Self-test: a nanobody against a DUF1857-domain-containing protein

The target is a DUF1857-domain-containing protein from Aspergillaceae, and the binder is a nanobody, a single antibody domain that reaches its target mainly through three loops, CDR1 to CDR3. No measured affinities support anything said here about binding: structures and outcomes alike are computed. Residues are numbered sequentially along each chain, not by an antibody scheme.

Target sequence: MTQSYTTSTSLCSSTPTMLTLNIAYTEPVNNSSDPSIPVLTQEQVWNGLKLKARHPQDFIPSLDDSRILEERDDGTYIVREAHVAANLHESPMAGKWVREECQLHAPVRTYFTLPGGSVVENIVSIGHDQNLYLTFTYDWKLADIEPGTSEAEKAKDEHMRIAISSVQGTIRALRRMAEEGTL
Starting design: QVQLQESGGGLVQAGGSLRLSCAVSGSTSDFALMGWYRQAPGKQREFVASITDVGDPTYRDSVKGRFTISRDNAKNTVYLQMNSLKPEDTAVYYCNAKGRYDRKLKKRPTYWGQGTQVTVSS

Predicted starting complex, target first:
């Protein structure tokens, strides 16, 4: 019989020291109850997401520069680097360039592949209430963290906080850009 | 014209607490980041904590759990609550504010306070 092949070493050997985290966070883009906040269209949000793919430092405070390394498919495939600000924190990436491959699926999502195999998506969608929503999804590959430990739970909590702040910060930047007429 | 003014420093015994404040004047801009750095005698200036305009904090590992950064966007003020202070926390503490990325300058405008002395005695 063939059961030993399906339960073989490849399933048992591969990753006791790697944590995979799948996280998603969503916020409404618009708040019609506050007239001081601009109302954004899906086109404006999409234009902002395209800008974020090309100029992530306009959206992400921990980044202080970026550059395009490659562009194909009429600008829907981009390889870019983003520079992590030095001395912001004790990250091993502080002061270094991070390479990402970006795929733009107009008018709804951007798809990022990170070093190490992590994946991030930024998604604009319409809910059943006809409002716009911004969702970020993450498939994190975290080396040297054992699943099922207190360290793994702390990593999950930290990445959820990052997801929340990333969505909120992006919406704040989009609102500012809309007021400036740059979307 | 943008000015950052720290307050709340002083002398405290080990295990004690201090709360630093930093007020920004001369600007109506919002800042993408505000934070604190410190410099002990004979050492390089080092990061302590920062907080984004949506309230997301980041801490140096050696201060996590003891220090709390907070921010009042309406007052353009950032605070650092320092608990369980140790002699190694002795330093001049500098307020820092970073603006939005400026595409013409290709950088974030960055502003520093004059510093406030924190001394932790054993």
């Amino acid at each position: 019989m063939t059961q030993s092949y399906t339960t073989s070493t490849s399933l048992c050997s591969s990753t006791p020291t790697m944590l995979t985290l799948n996280i998603a966070y969503t916020e409404p883009v618009n708040n019609s109850s506050d007239p001081s906040i601009p109302v954004l269209t899906q086109e404006q949000v999409w234009n902002g997401l395209k800008l974020k793919a090309r100029h992530p430092q306009d959206f992400i405070p921990s980044l202080d520069d970026s550059r395009i390394l490659e562009e194909r498919d009429d600008g829907t495939y981009i390889v870019r680097e983003a520079h992590v600000a030095a001395n912001l924190h004790e990250s091993p990436m502080a002061g270094k360039w991070v390479r990402e491959e970006c795929q733009l699926h107009a008018p709804v999502r951007t798809y990022f592949t990170l070093p190490g195999g992590s994946v991030v998506e930024n998604i604009v969608s319409i809910g059943h209430d006809q409002n716009l929503y911004l969702t970020f999804t993450y498939d994190w590959k975290l080396a040297d963290i054992e699943p099922g430990t207190s360290e793994a739970e702390k990593a999950k909590d930290e990445h959820m906080r990052i997801a929340i702040s990333s969505v909120q910060g992006t919406i704040r930047a989009l609102r500012r850009m809309a007021e400036e007429g740059t979307l | 014209q943008v000015q950052l003014q720290e307050s709340g420093g002083g002398l405290v015994q080990a295990g004690g607490s201090l709360r630093l404040s930093c007020a920004v004047s001369g600007s109506t801009s919002d800042f993408a980041l505000m934070g604190w750095y410190r410099q002990a005698p004979g050492k390089q200036r080092e990061f302590v904590a920062s907080i984004t305009d949506v309230g997301d904090p980041t801490y140096r590992d050696s201060v996590k759990g003891r220090f709390t950064i907070s921010r009042d966007n309406a007052k353009n003020t950032v605070y650092l609550q320092m608990n369980s202070l140790k002699p190694e926390d002795t330093a001049v503490y500098y307020c820092n504010a970073k603006g939005r990325y400026d595409r013409k300058l290709k950088k974030r405008p960055t502003y520093w306070g004059q510093g406030t002395q924190v001394t932790v005695s054993s």

In its modelled pose, the starting binder sits across target helices and two neighbouring loops. In CDR1, D30 forms salt bridges with the target's R172 and R176, while A32 and L33 rest on P61. In CDR2, D53 also pairs with R172 and R176, V54 lies against S165, Q168 and G169, D56 hydrogen-bonds to S165, and T52 touches P61. Framework residue F47 meets N87 and H89. In CDR3, R100 pairs with E180, Y101 covers Q57 and D64, R103 pairs with D58, and R108 hydrogen-bonds to the backbone of Q57, I60 and L63. Each trial below changes the best design so far, which at first is this one.

What happens to binding if we go with K106G? K106 is in CDR3 and has no steady contact with the target.
Prediction: Binding gets much weaker, and the starting design stays the best so far. The new complex has no reliable model, so contacts cannot explain the drop. One possibility is that glycine, lacking a side chain, makes the loop too flexible.

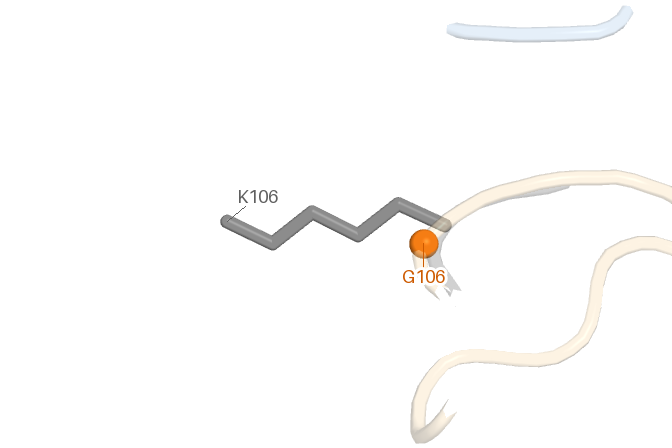
Close-up of K106G, with the old side chain in gray, the new one in orange and any target residues in blue; none is close enough to be drawn. The close-ups each come from a single predicted structure, whose polar contacts are dashed; a bond that most other predictions lack is treated as absent in the text.

Would D30P plus R103K disrupt binding to the target? On the binder, D30 in CDR1 bridges to the target's R172 and R176, and R103 in CDR3 bridges to D58.
Prediction: Yes, binding is badly disrupted, and the starting design is kept. No dependable pose emerges. Proline cannot replace aspartate's negative charge, which probably hurts, whereas lysine at least keeps arginine's positive charge. Still, the pair was tested together, so the blame cannot be divided.

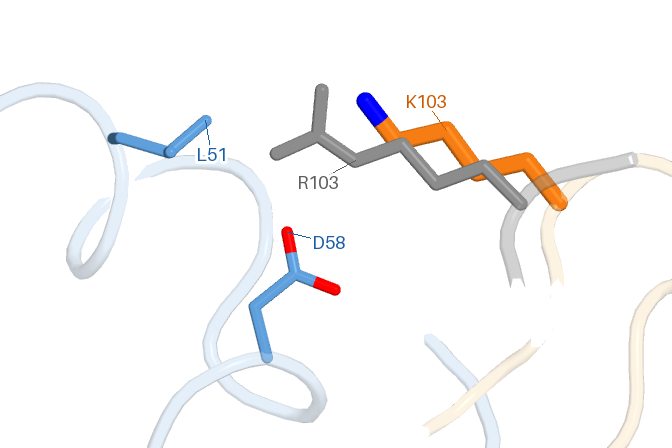
Close-up of R103K, laid onto the earlier design's pose, with target residues L51 and D58.

Is G99T an upgrade? G99 lies near the start of CDR3 and makes no steady contact.
Prediction: No, a severe downgrade, and the starting design remains in place. The variant's pose is too uncertain to interpret. Threonine is bulkier than glycine and restricts the backbone more, so it may keep the loop from its preferred shape, but no contact shows this.

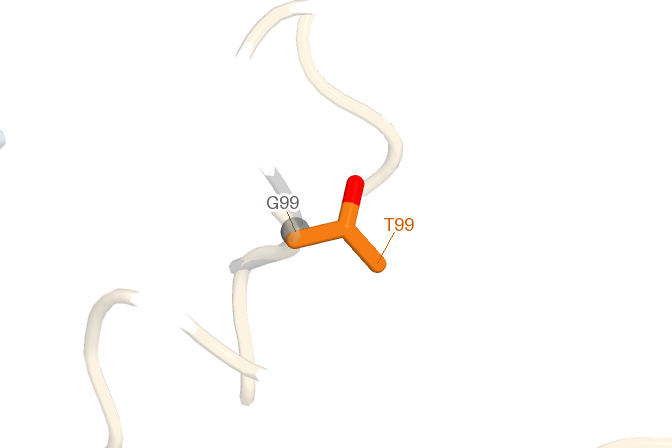
Close-up of G99T, laid onto the earlier design's pose, where no target residue is close enough to be drawn.

Would you be able to tell me whether D30I plus R103H damages the interface between this binder and the target? The same two binder positions are involved: D30, paired with R172 and R176, and R103, paired with D58.
Prediction: Yes, binding likely suffers heavily, and the starting design is carried on. Again there is no trustworthy pose. Isoleucine is uncharged and histidine is a weaker positive partner than arginine, so both salt bridges are probably compromised. Which loss matters more remains open.

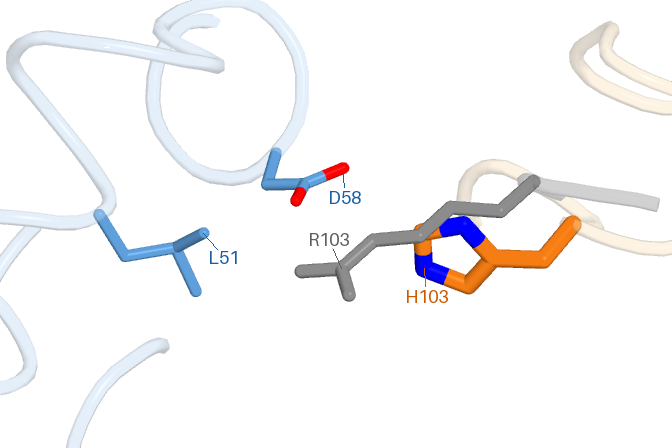
Close-up of R103H, laid onto the earlier design's pose, with target residues L51 and D58.

My supervisor asked me to check this, so I would be grateful for your help: is the V54A plus R100K version a better binder than the best design so far? V54, in CDR2, lies against S165, Q168 and G169 of the target. R100, in CDR3, pairs with E180 but also sits near the like-charged R176.
Prediction: No, it's a poorer binder, so the starting design stays. The new contacts cannot be modelled with confidence. Alanine offers less greasy surface than valine, which may contribute; lysine keeps the positive charge. The two effects are not separated.

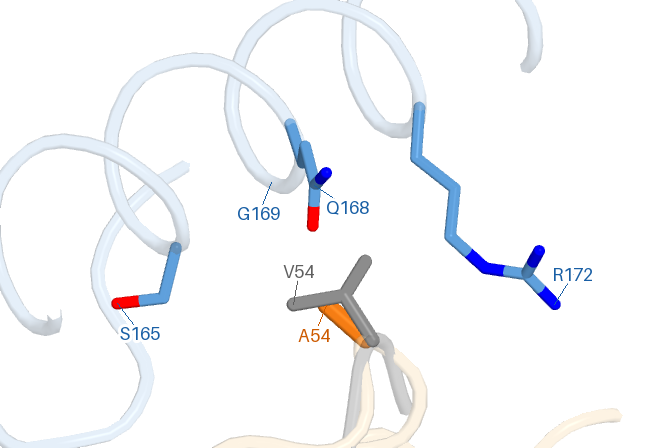
Close-up of V54A, laid onto the earlier design's pose, with target residues S165, Q168, G169 and R172.

What happens to binding if we go with T58Y? T58 is at the end of CDR2, with only a glancing contact to the target's L88.
Prediction: It improves by a large margin, and the Y58 design becomes the best so far. Y58 now lies against L88 and H89, and the binder's L33 also reaches L88. The likely reason is that tyrosine's large aromatic ring covers more of this loop than threonine can.

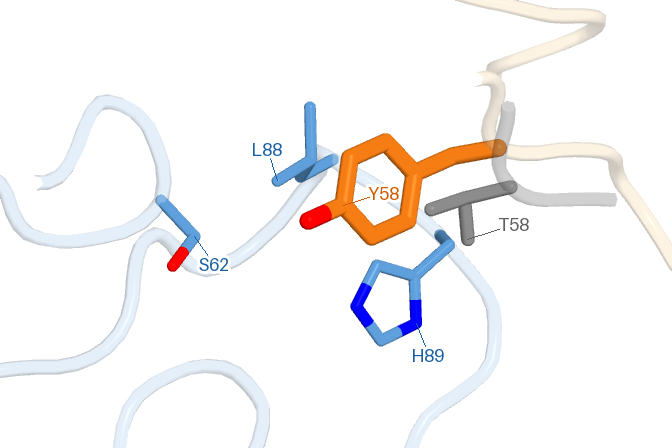
Close-up of T58Y, with target residues S62, L88 and H89.

Would L33W plus S50M disrupt binding to the target? L33, in CDR1, rests on P61 and L88; S50, in CDR2, only grazes L88.
Prediction: Yes, binding is disrupted, and the Y58 design is kept. W33 does touch P61, S62 and L88 and hydrogen-bonds to the backbone of P61, while M50 comes only loosely near N87. Meanwhile A32 loses P61, Y37 loses its hydrogen bond to the backbone of N87, and F47 loses L88. The added bulk may displace these neighbours, though the pair does not show which substitution is responsible.

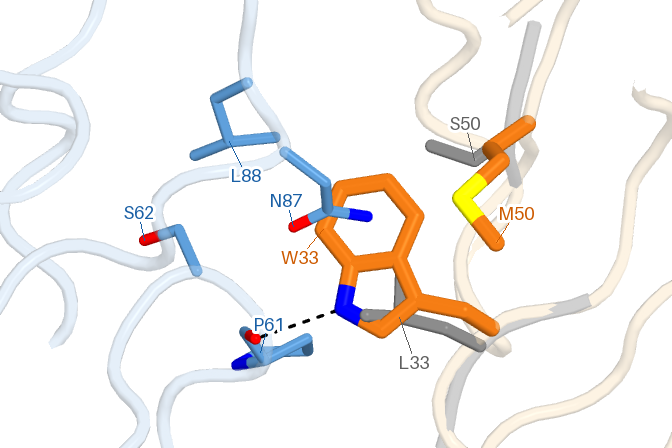
Close-up of L33W and S50M, with target residues P61, S62, N87 and L88.

Is R100S plus R103N an upgrade? In the binder's CDR3, R100 pairs with E180 and lies against R176, while R103 pairs with D58 and touches H55.
Prediction: No, a severe downgrade, and the Y58 design stays. No pose can be relied on. Serine and asparagine are both shorter than arginine and uncharged, so the salt bridges to E180 and D58 are probably lost together; their separate costs are unknown.

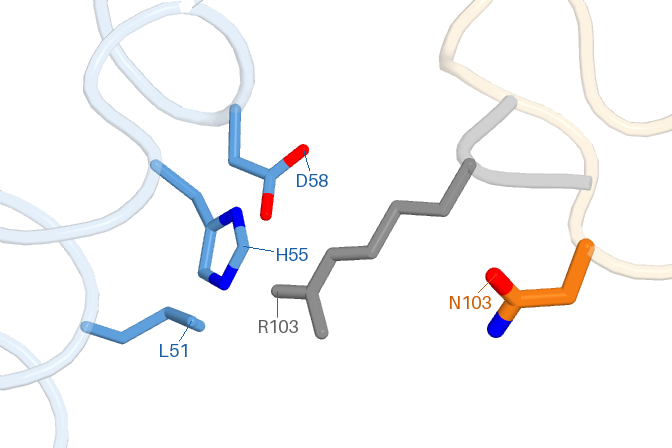
Close-up of R103N, laid onto the earlier design's pose, with target residues L51, H55 and D58.

Would you be able to tell me whether R100H plus Y101W damages the interface between this binder and the target? R100 has the contacts just described, and its neighbour Y101 covers Q57 and D64.
Prediction: No, it likely benefits binding, and by a large margin; this version becomes the best so far. H100 hydrogen-bonds to R176, and W101 spreads over H55, Q57, D58 and D64. Tryptophan's larger aromatic surface may help, as may relief of the like-charge contact at R176, but the pair shares the credit. Some contacts around N87 and L88 are lost, while new salt bridges link the binder's D56 to R161 and its K64 to E90.

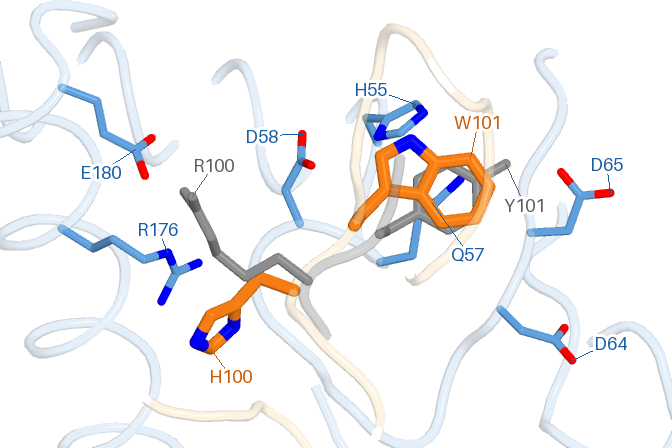
Close-up of Y101W and R100H, with target residues H55, Q57, D58, D64, D65, R176 and E180.

My supervisor asked me to check this too, so I would be grateful for your help: is the L33G version a better binder than the best design so far? L33 currently rests on the target's P61.
Prediction: No, it's a poorer binder, and the H100/W101 design is kept. G33 has no steady contact. Removing the whole side chain probably leaves P61 less well covered, and contacts from the binder's D30 to R172, T52 to P61 and Y58 to L88 disappear as well.

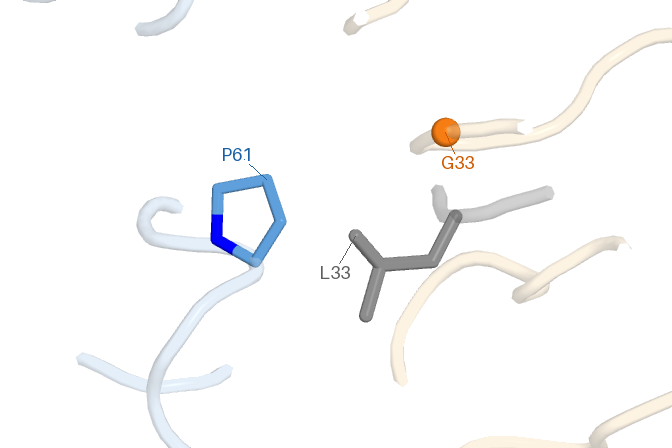
Close-up of L33G, with target residue P61.

What happens to binding if we go with Y58D plus P109D? Y58 lies against L88, and P109, in CDR3, has no steady contact.
Prediction: Nothing really; it's roughly unchanged, and the H100/W101 design carries on. The binder's D58 hydrogen-bonds to H89, a polar contact that may make up for the lost ring. D109 still touches nothing steadily. Elsewhere, contacts to N87 and L88 return while those to R161 and E90 are lost.

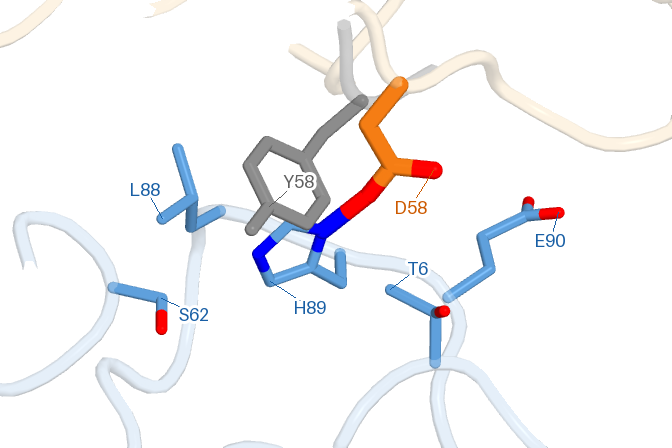
Close-up of Y58D, with target residues T6, S62, L88, H89 and E90.

Would D56S disrupt binding to the target? D56, in CDR2, has a salt bridge with R161 and a hydrogen bond to S165.
Prediction: No, binding looks undisturbed, with no gain to carry forward. S56 only brushes S165, so the salt bridge to R161 seems to add little overall. Regained contacts from Y37 to the backbone of N87, F47 to L88 and V54 to G169 may offset its loss.

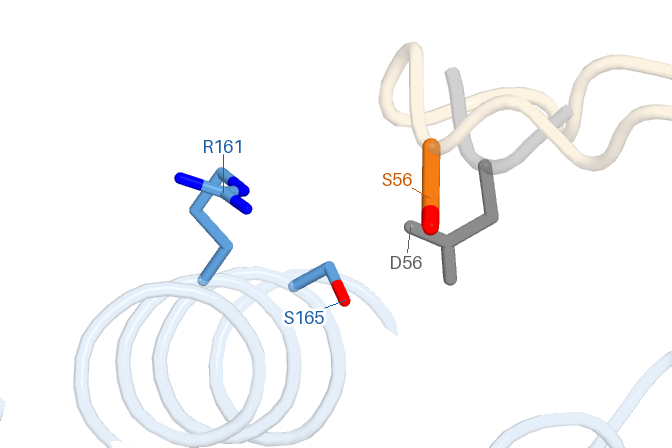
Close-up of D56S, with target residues R161 and S165.

Is Y58H an upgrade? Y58 still lies against the target's L88 in the best design so far.
Prediction: No, more of a sidegrade, and the H100/W101 design stays. H58 makes only loose contact with T6 and H89. Histidine's smaller ring probably covers less, yet V54 gains G169 and D56 packs against S165 while losing its bridge to R161. The contacts do not settle why these changes balance.

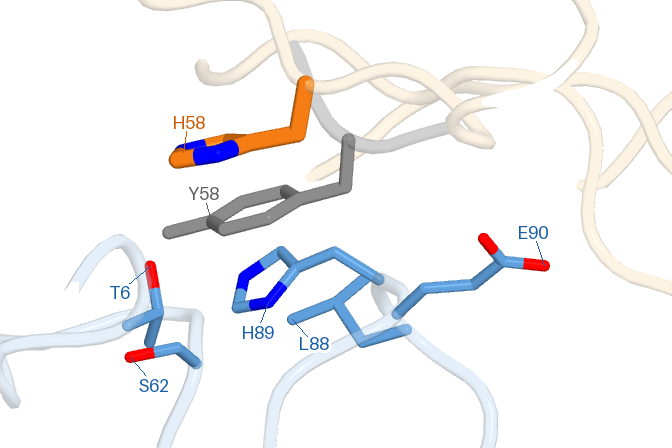
Close-up of Y58H, with target residues T6, S62, L88, H89 and E90.

Would you be able to tell me whether D56F plus T110E damages the interface between this binder and the target? D56 bridges to R161 and hydrogen-bonds to S165, while T110, late in CDR3, has no steady contact.
Prediction: No, it likely benefits binding, a plain improvement, and this version becomes the best so far. F56 lies against R161, I162 and S165; E110 still has no steady contact. Phenylalanine's broad nonpolar surface probably suits I162, though E110 cannot be ruled out as a contributor. The binder also regains contacts to N87 and L88 and loses some to E90.

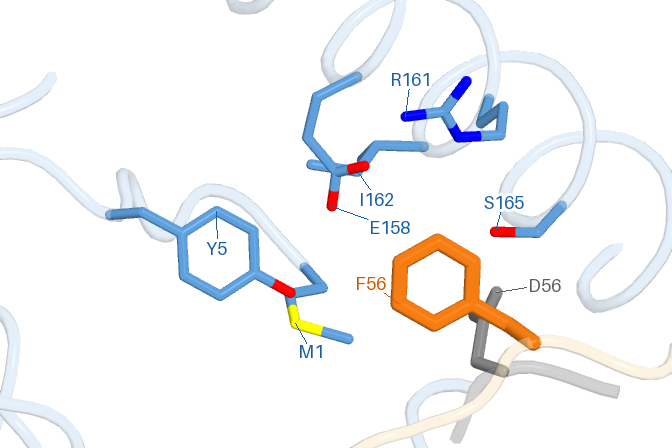
Close-up of D56F, with target residues M1, Y5, E158, R161, I162 and S165.

My supervisor asked me to check one more, so I would be grateful for your help: is the R103F plus R108Y version a better binder than the best design so far? R103 pairs with D58, and R108 hydrogen-bonds to the backbone of Q57, I60 and L63 while resting on P61.
Prediction: No, it's a far poorer binder, and the F56/E110 design is kept. F103 finds new packing on L51, D58, M177 and T182, but Y108 only skims Q57 and P61, and W101 loses H55 and D64. Two positive charges are gone, and the new packing apparently does not compensate. The pair cannot be split.

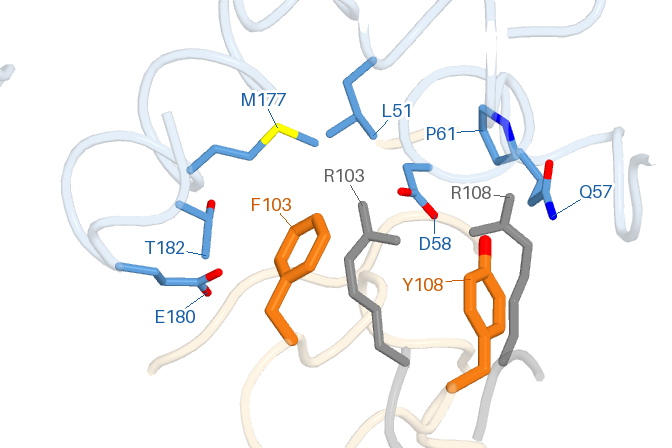
Close-up of R108Y and R103F, with target residues L51, Q57, D58, P61, M177, E180 and T182.

The overall best is therefore the F56/E110 design, which differs from the start by D56F, T58Y, R100H, Y101W and T110E and is predicted to bind far better.
Final design: QVQLQESGGGLVQAGGSLRLSCAVSGSTSDFALMGWYRQAPGKQREFVASITDVGFPYYRDSVKGRFTISRDNAKNTVYLQMNSLKPEDTAVYYCNAKGHWDRKLKKRPEYWGQGTQVTVSS

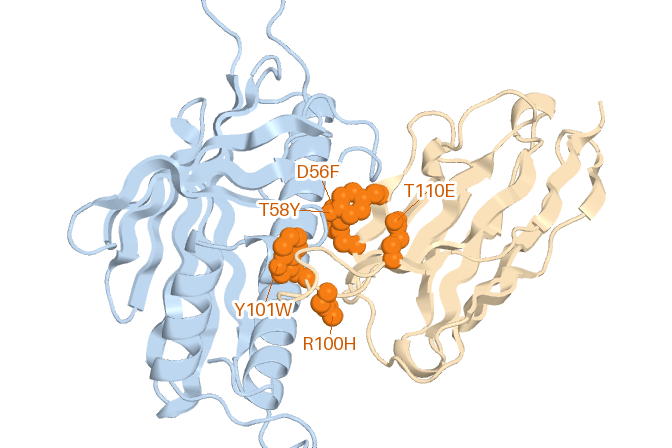
The whole final complex, with the target in pale blue, the binder in pale orange and the side chains that differ from the start as orange spheres.

What does this target want from a binder? The predictions favor arginine at 103, facing the target's D58: lysine, histidine, asparagine and phenylalanine all accompany large losses, though always alongside a second substitution. Arginine at 108, which holds the backbone around P61, looks worth keeping on similar, thinner evidence. Near the target's R172, they favor keeping the negative charges of D30 and D53; replacements at 30 were tried only in pairs, and D53 was never changed.

Over P61, a medium-sized greasy residue such as L33 is favored. Glycine alone is worse there, and tryptophan does poorly in a pair. At 101, a broad aromatic such as tryptophan looks promising beside H55, Q57 and D64, with histidine at 100 near R176, but those two arrived together. At 56, phenylalanine seems to suit R161 and I162; serine matches aspartate, so a charge there is not essential. Position 58 is more forgiving: tyrosine greatly improves on threonine in the early design, yet histidine, and aspartate in a pair, roughly equal tyrosine later on.

Finally, the predictions favor leaving G99 and K106 alone. Neither touches the target steadily, yet each single substitution tried there is costly, a reminder that a loop residue can matter without being a contact.